Mutating a minibinder against FlgB

A phenylalanine, the only aromatic residue at the site, lay among methionines and leucines on a helical surface edged with charges. The target was the flagellar basal body rod protein FlgB from Poribacteria bacterium, and the binder had 75 residues and two interface helices. The structures and binding outcomes here were all computed, with no experiment behind them.

Target sequence: MPGLFDSVSKMLEVAIRGTVLRHNIIANNISNADTPGYQAMDISFEGLLRRVLSGEVDPERVDMTPKLDYSPLRLAGLDDEKDNGVELILEPGEEVKLDANTVDIDREMTKLAENLIMHNAFVRLLNAKYRILKTAINGRA

Starting binder: DDDDDDDDEEELEEFLEEIEEIIARLLVAAEKLEKAEDDGDEEYEEELEEFLEIFKELREKIKERVRFERRRARR

In silico complex, binder last:
Amino acid sequence: MPGLFDSVSKMLEVAIRGTVLRHNIIANNISNADTPGYQAMDISFEGLLRRVLSGEVDPERVDMTPKLDYSPLRLAGLDDEKDNGVELILEPGEEVKLDANTVDIDREMTKLAENLIMHNAFVRLLNAKYRILKTAINGRA
Amino acid sequence: DDDDDDDDEEELEEFLEEIEEIIARLLVAAEKLEKAEDDGDEEYEEELEEFLEIFKELREKIKERVRFERRRARR
Repeated sequence: MPGLFDSVSKMLEVAIRGTVLRHNIIANNISNADTPGYQAMDISFEGLLRRVLSGEVDPERVDMTPKLDYSPLRLAGLDDEKDNGVELILEPGEEVKLDANTVDIDREMTKLAENLIMHNAFVRLLNAKYRILKTAINGRA
Repeated sequence: DDDDDDDDEEELEEFLEEIEEIIARLLVAAEKLEKAEDDGDEEYEEELEEFLEIFKELREKIKERVRFERRRARR
């Protein structure tokens, strides 16, 4: 019983916040499609969810400030700082561009649509879970 | 406009039904995962992998639909 109210609902809240963060990252990629030297970024969604569900990350203390510069000492745990952050991933370009920009607009627009649908799926899951809790508290309301 | 609203609405409804089915399975898997928290690390890891597999299925269904729609829009 204790897990029903805590871990899954908190994971879904983190996932929803993660989709909002990813939306902003994708929008920044699109805004910089013509910026010389810009490298497209993304986040590891499955990695985030696994870390939350495994207990490696406290879902109430997730730092949604994306961190690109991960020190090897910090990633190896030698920095003593608990890693509650969301990992940014640099995406390599599939084609060589003269301006060294890695943004692929079609890929980014596809990711944007996928992320929106995923966000809505997590919201639906959370709402369904809250309806189950509401029914249990009120009986057959 | 014989290639417009009627076919698109039916396809959308079918997609949403598939998504709702996967979401329902994911909720059940989430409840199993919460229950396994008390049963030990080995059982928890098994339920975690099951949850993540259904999550991957959700992602793949969404990718499939988005890529289909983008190809259709280009024609």

Every mutation was in the binder. Each mutant was built on the best design so far, the incumbent, and compared with it.

Mutant 1 was E31A+L33W+R59L. In helix 1, E31 grazed target I132 and L33 lay against target L53; in helix 2, R59 paired with target E46 and touched M118. The predicted verdict was detrimental. No reliable pose emerged, though a lost salt bridge or tryptophan's bulk may have contributed.

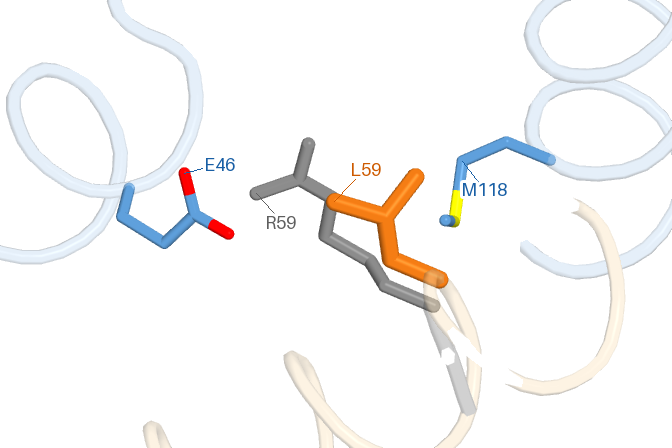
R59L laid onto the earlier design's pose near target E46 and M118, with the old side chain gray, the new one orange and target residues blue. Each close-up shows one of several predicted models, with close polar atoms joined by dashes; the description keeps to bonds found in a majority of the models.

Mutant 2 was L26A, shortening a helix 1 leucine that rested on target L125. According to the prediction, it bound better, and it became the incumbent. A26 still touched L125, while binder L27 gained target I132 and binder F55 traded target E46, L49 and M118 for L125. The smaller side chain probably let its neighbors settle differently.

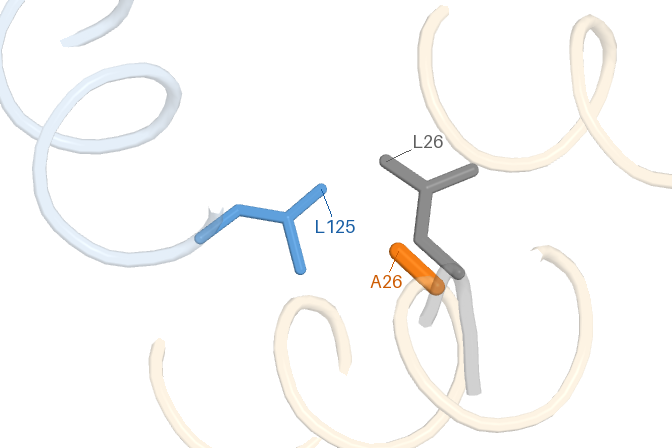
L26A beside target L125.

Mutant 3 was I23M+L33M+L58K+V66N. I23 had touched target A121, R124 and L125; L33, target L53; L58, target M118; and V66, target T110 and A113. The bottom line was much poorer predicted binding. The placement was uncertain, but lysine and asparagine plausibly suited these nonpolar contacts badly.

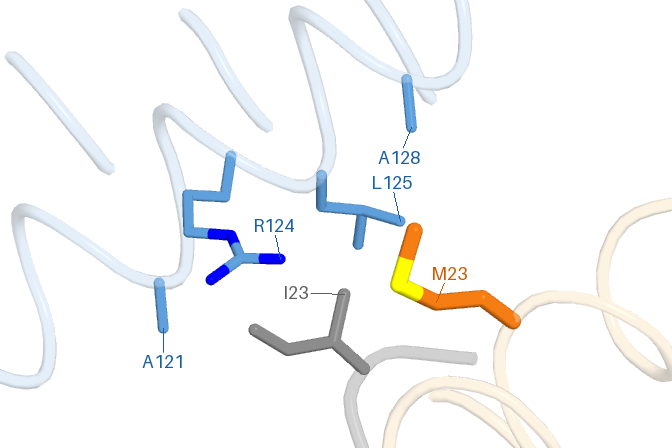
I23M laid onto the earlier design's pose near target A121, R124, L125 and A128.

Mutant 4 was I23T+L27I+L52D+V66A. I23 and L27 flanked target L125, L52 leaned on target R50, and V66 covered target T110 and A113. The computed verdict was strongly detrimental, with no trustworthy pose. Stripping nonpolar surface from both helices may have been responsible.

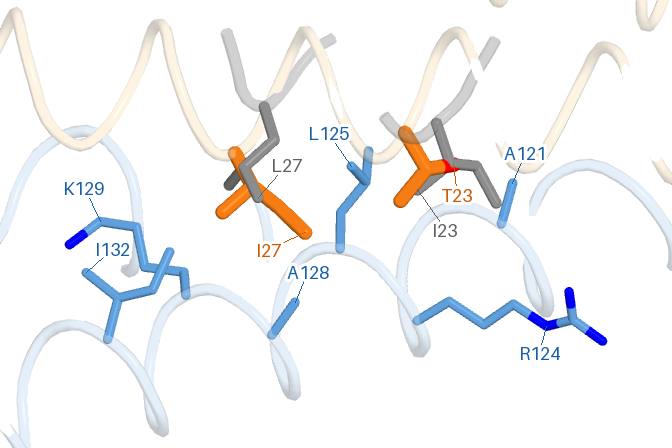
L27I and I23T near target A121, L125, K129 and I132.

Mutant 5 was E49I+V66T+R70P, all in helix 2. E49 and R70 had formed salt bridges with target R50 and D106 respectively, and V66 had met target T110 and A113. It was predicted to bind far worse than the incumbent and could not be placed reliably. Besides removing charge pairs, it introduced proline, which tends to break helices.

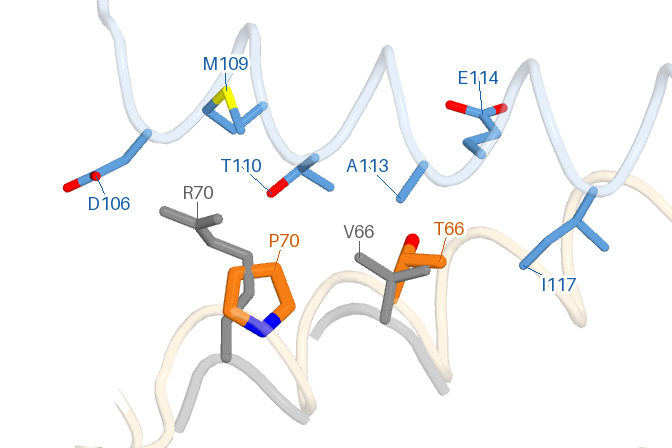
V66T and R70P near target D106, T110 and A113.

Mutant 6 was L33R+L48M+K56R+L58V. L33 and L48 shared target L53, K56 brushed target E46, and L58 contacted target M118. The upshot was much weaker modelled binding, without a dependable pose. Arginine beside the nonpolar L53 was one suspect.

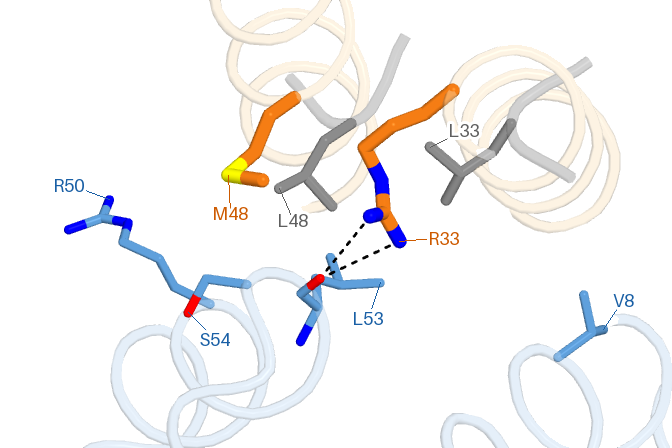
L48M and L33R near target V8, R50, L53 and S54.

Mutant 7 was I23T+E34N+F55W+R70E. I23 and F55 bordered target L125, with F55 also meeting target M11 and F122; E34 paired with target K129, and R70 with target D106. The predicted effect was severely detrimental, and the pose was unresolved. Tryptophan might have crowded the hydrophobic center, but no mutation was tested separately.

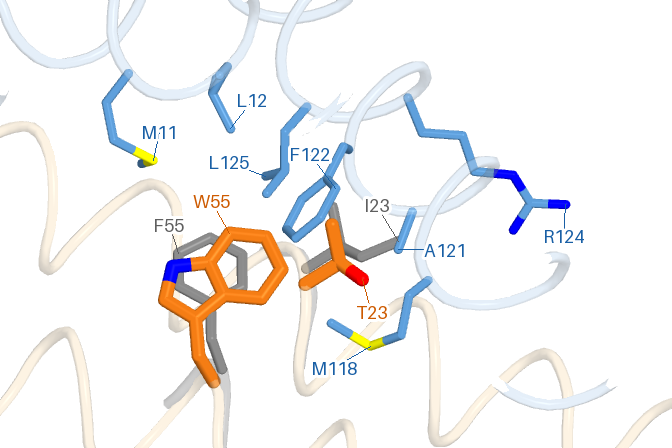
F55W and I23T near target M11, A121, F122 and L125.

Mutant 8 was E45F+L52I+R70E. E45 had formed a salt bridge with target R50, L52 had leaned on that arginine, and R70 had paired with target D106. The prediction put it below the incumbent. No convincing pose was found, although glutamate facing D106 could have been repelled.

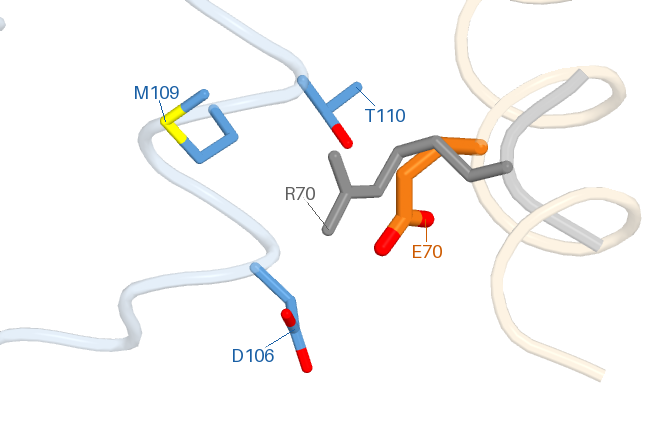
R70E near target D106, M109 and T110.

Mutant 9 was D7E+F15L+E31V+L52F. The three helix 1 residues had no lasting target contact, while L52 touched target R50. The result was greatly improved predicted binding, and all four mutations were carried forward. F52 spread across target E46, L49, R50 and L53, and binder R65 gained target I117, though binder L27 and Y44 lost packing on target L125 and L53. The broader ring may have helped, but so might the other three mutations, despite still making no steady contact.

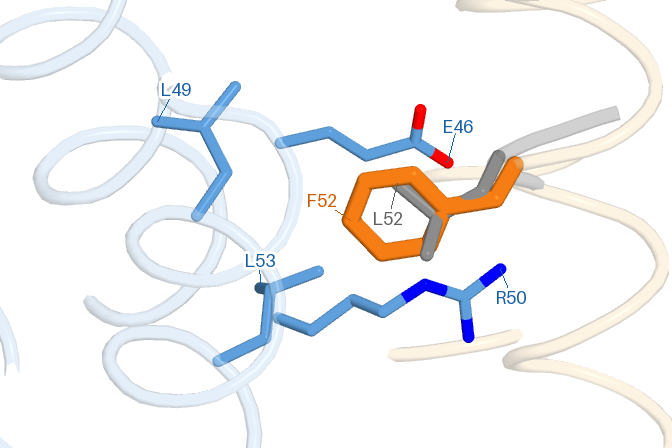
L52F beside target E46, L49, R50 and L53.

Mutant 10 was L27I, at a helix 1 leucine reaching target A128, K129 and I132. The computed verdict was heavily detrimental. I27 touched target L125 and A128 but lost K129 and I132. Since the two side chains are isomers, shape probably mattered: isoleucine branches nearer the backbone.

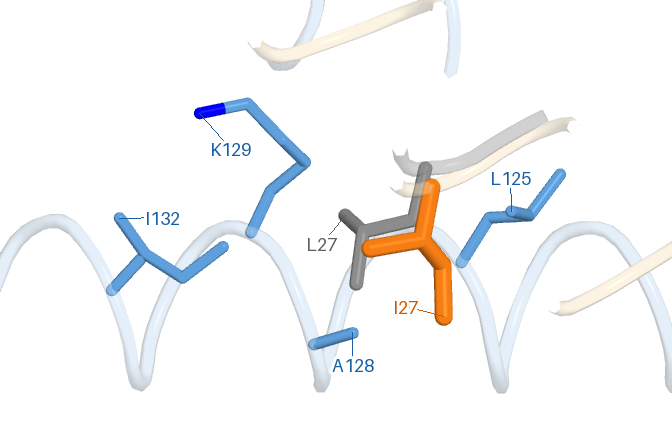
L27I near target L125, A128, K129 and I132.

Mutant 11 was E20D+E34K+E49L. These glutamates had paired with target R124, K129 and R50 respectively, and E34 had also touched target V8. According to the prediction, it bound worse. D20 kept its salt bridge, K34 moved against target D6, and L49 made no steady contact. Losing the partners of K129 and R50 was a plausible cause.

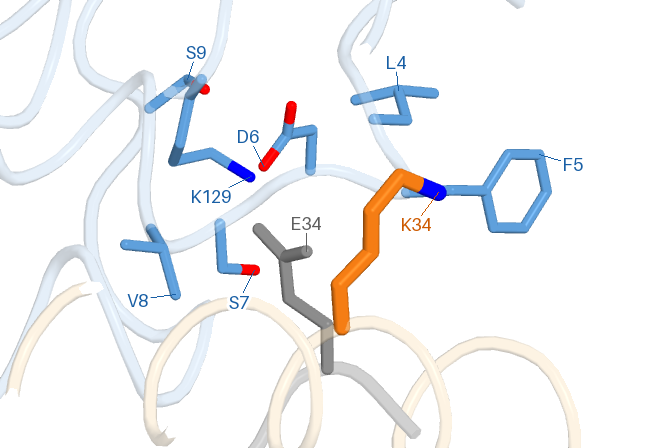
E34K near target D6, V8 and K129.

Mutant 12 was R70Q, replacing a helix 2 arginine that paired with target D106 and hydrogen-bonded to target T110. Predicted binding was essentially unaffected, and the incumbent stayed. Q70 lost the salt bridge but kept both the hydrogen bond and the packing at T110, suggesting that this charge was dispensable.

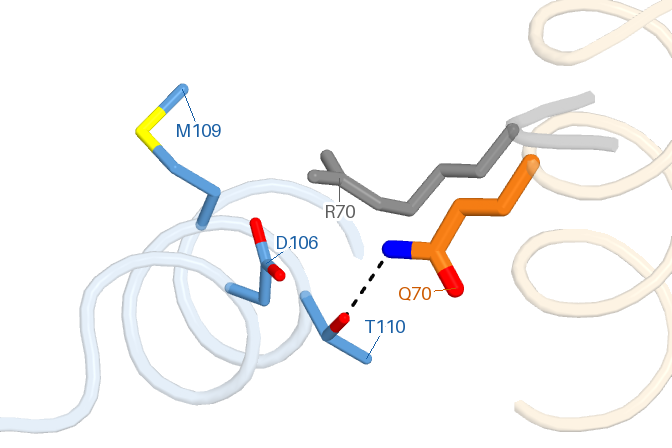
R70Q near target D106, M109 and T110.

Mutant 13 was E34Q+F52L+K56R. E34 had contacted target V8 and K129, F52 had covered target E46, L49, R50 and L53, and K56 had lacked a steady partner. The predicted verdict was beneficial, making this the incumbent. Q34 hydrogen-bonded to K129 and touched target D6, where a neutral amide might fit better than an acid. L52 kept R50 and L53, and R56 formed a salt bridge with E46 despite lying near the positive R50. Evidently the ring at 52 was not essential in this combination.

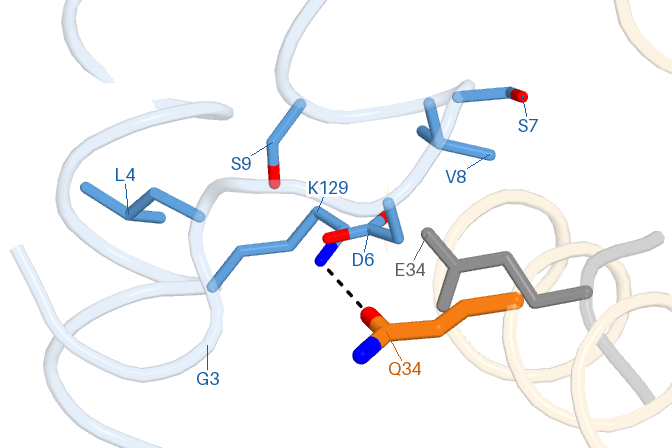
E34Q near target D6, V8 and K129.

Mutant 14 was R67E, reversing a helix 2 charge with no persistent target contact. It was predicted to bind about as well as the incumbent and was not kept. E67 found no partner either, which probably explained the indifference.

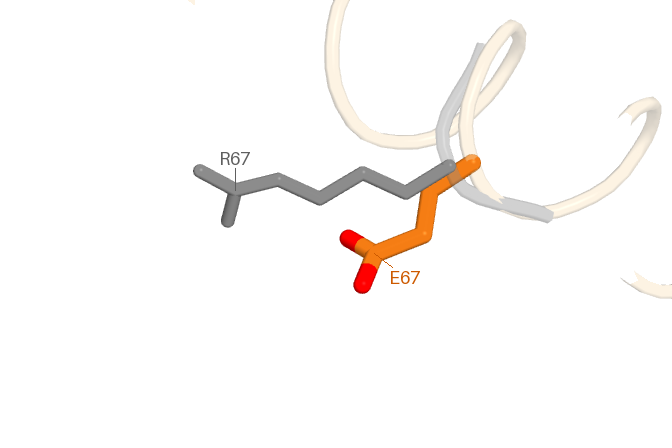
R67E, with no target residue close enough to be drawn.

Mutant 15 was R70Q on the newer incumbent, where R70 still engaged target D106 and T110. The bottom line was little change in computed binding, so arginine stayed. Glutamine again held T110, and binder R74 still offered D106 a positive partner, perhaps softening the loss.

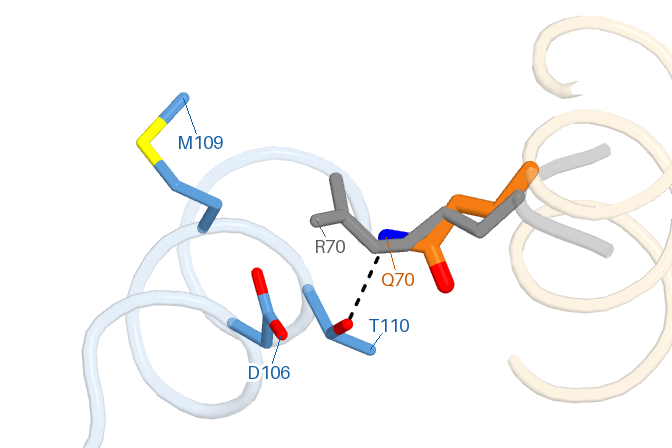
R70Q beside target D106, M109 and T110.

Mutant 16 was R56T, removing the helix 2 arginine that lay against target E46 and paired with it. The modelled verdict was detrimental. T56 made no stable contact, presumably lacking both the reach and the charge. This single mutation supported a role for R56 in mutant 13's gain.

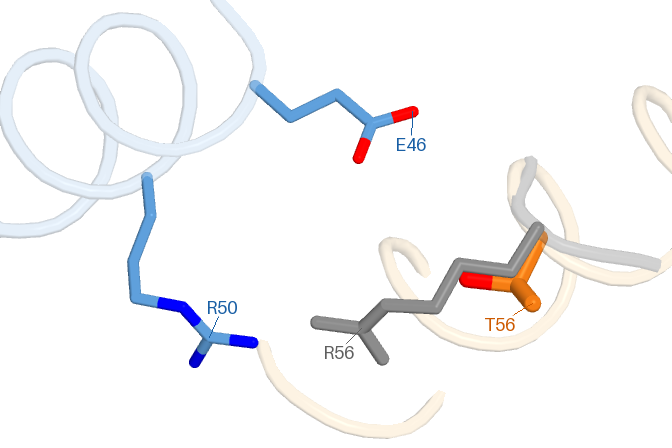
R56T near target E46 and R50.

Mutant 17 was E20D+F55Q+L58F+R59M. E20 paired with target R124; F55 met target M11, M118, F122 and L125; L58 touched M118; and R59 skimmed target E46 and M118. The prediction placed it far below the incumbent, with no credible pose. Polar glutamine in the hydrophobic center was a likely, though unisolated, liability.

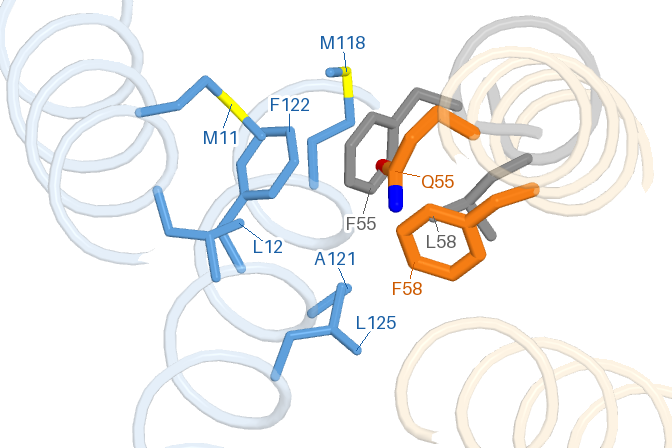
F55Q and L58F near target M11, M118, F122 and L125.

Mutant 18 was E20H+I23V+L27F+V31T, all in helix 1. E20 paired with target R124, I23 touched target A121 and L125, L27 spanned target L125, A128 and I132, and V31 grazed I132. The outcome was much poorer predicted binding. H20 lost the salt bridge, V23 traded A121 for R124, and T31 had no steady contact. F27 added target K129, but binder F51 and R65 lost target V8 and I117, hinting at a disturbed fit across the interface.

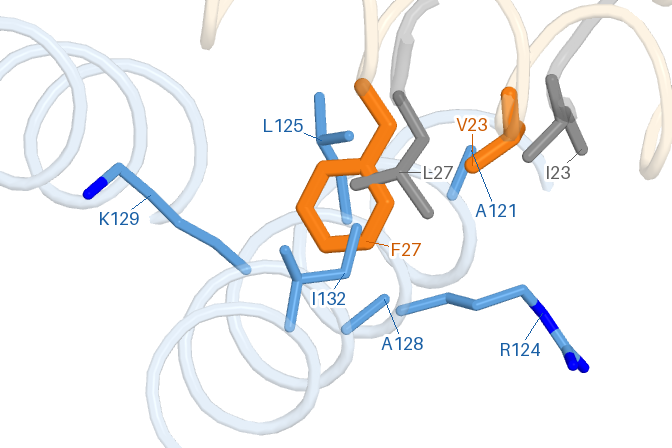
L27F and I23V near target A121, R124, L125, K129 and I132.

Mutant 19 was A26V+L48I+R56Q+K63A. A26 rested on target L125, L48 on target L53 and S54, R56 on target E46, and K63 on target E114. The computed verdict was strongly detrimental. V26 and I48 kept their partners, but Q56 lost E46 and A63 hardly reached E114. Binder I23 also lost target A121, and binder Y44 its hydrogen bond to the L53 backbone. Renewed bulk at 26 and the missing salt bridge may both have hurt.

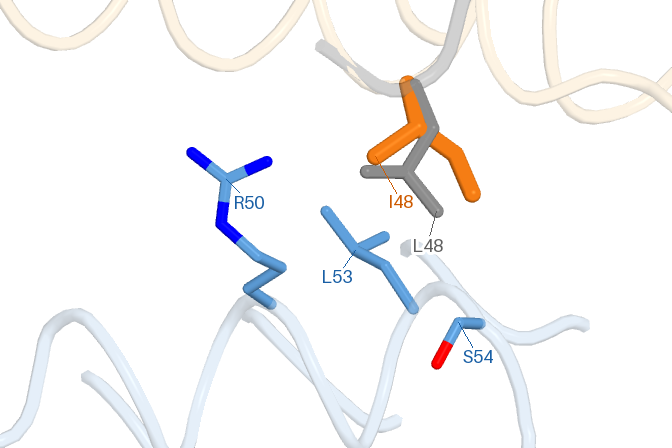
L48I near target R50, L53 and S54.

The best design was mutant 13, predicted to bind far better than the start, with a confidently modelled interface. It carried D7E+F15L+L26A+E31V+E34Q+K56R, position 52 having returned to leucine.

Final binder: DDDDDDEDEEELEELLEEIEEIIARALVAAVKLQKAEDDGDEEYEEELEEFLEIFRELREKIKERVRFERRRARR

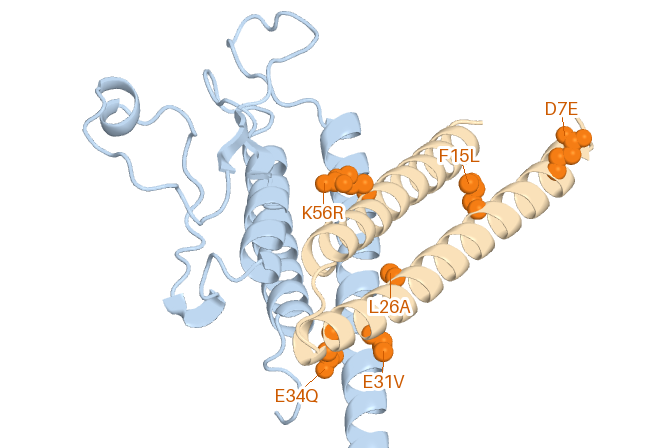
The final complex, with the target pale blue, the binder pale orange and side chains that differ from the start as orange spheres.

The predictions favored a nonpolar core: binder F55 against target M11, M118, F122 and L125, flanked by binder I23, F51, L58, I62 and V66, with binder L48 and L52 on target L53. Single mutations gave the clearest preferences: small alanine at binder 26 beside target L125, leucine over isoleucine at 27 toward target I132, and arginine over threonine at 56 facing target E46.

Around the rim, the favored design matched binder E20 to target R124, E49 to target R50, and Q34 to target K129. Binder 70 accepted arginine or glutamine, both hydrogen-bonding to target T110. The predictions discouraged bulk at 26 and early branching at 27. More tentatively, since these came only in combinations, they argued against polar residues in the core, tryptophan at 33 or 55, and proline or glutamate at 70.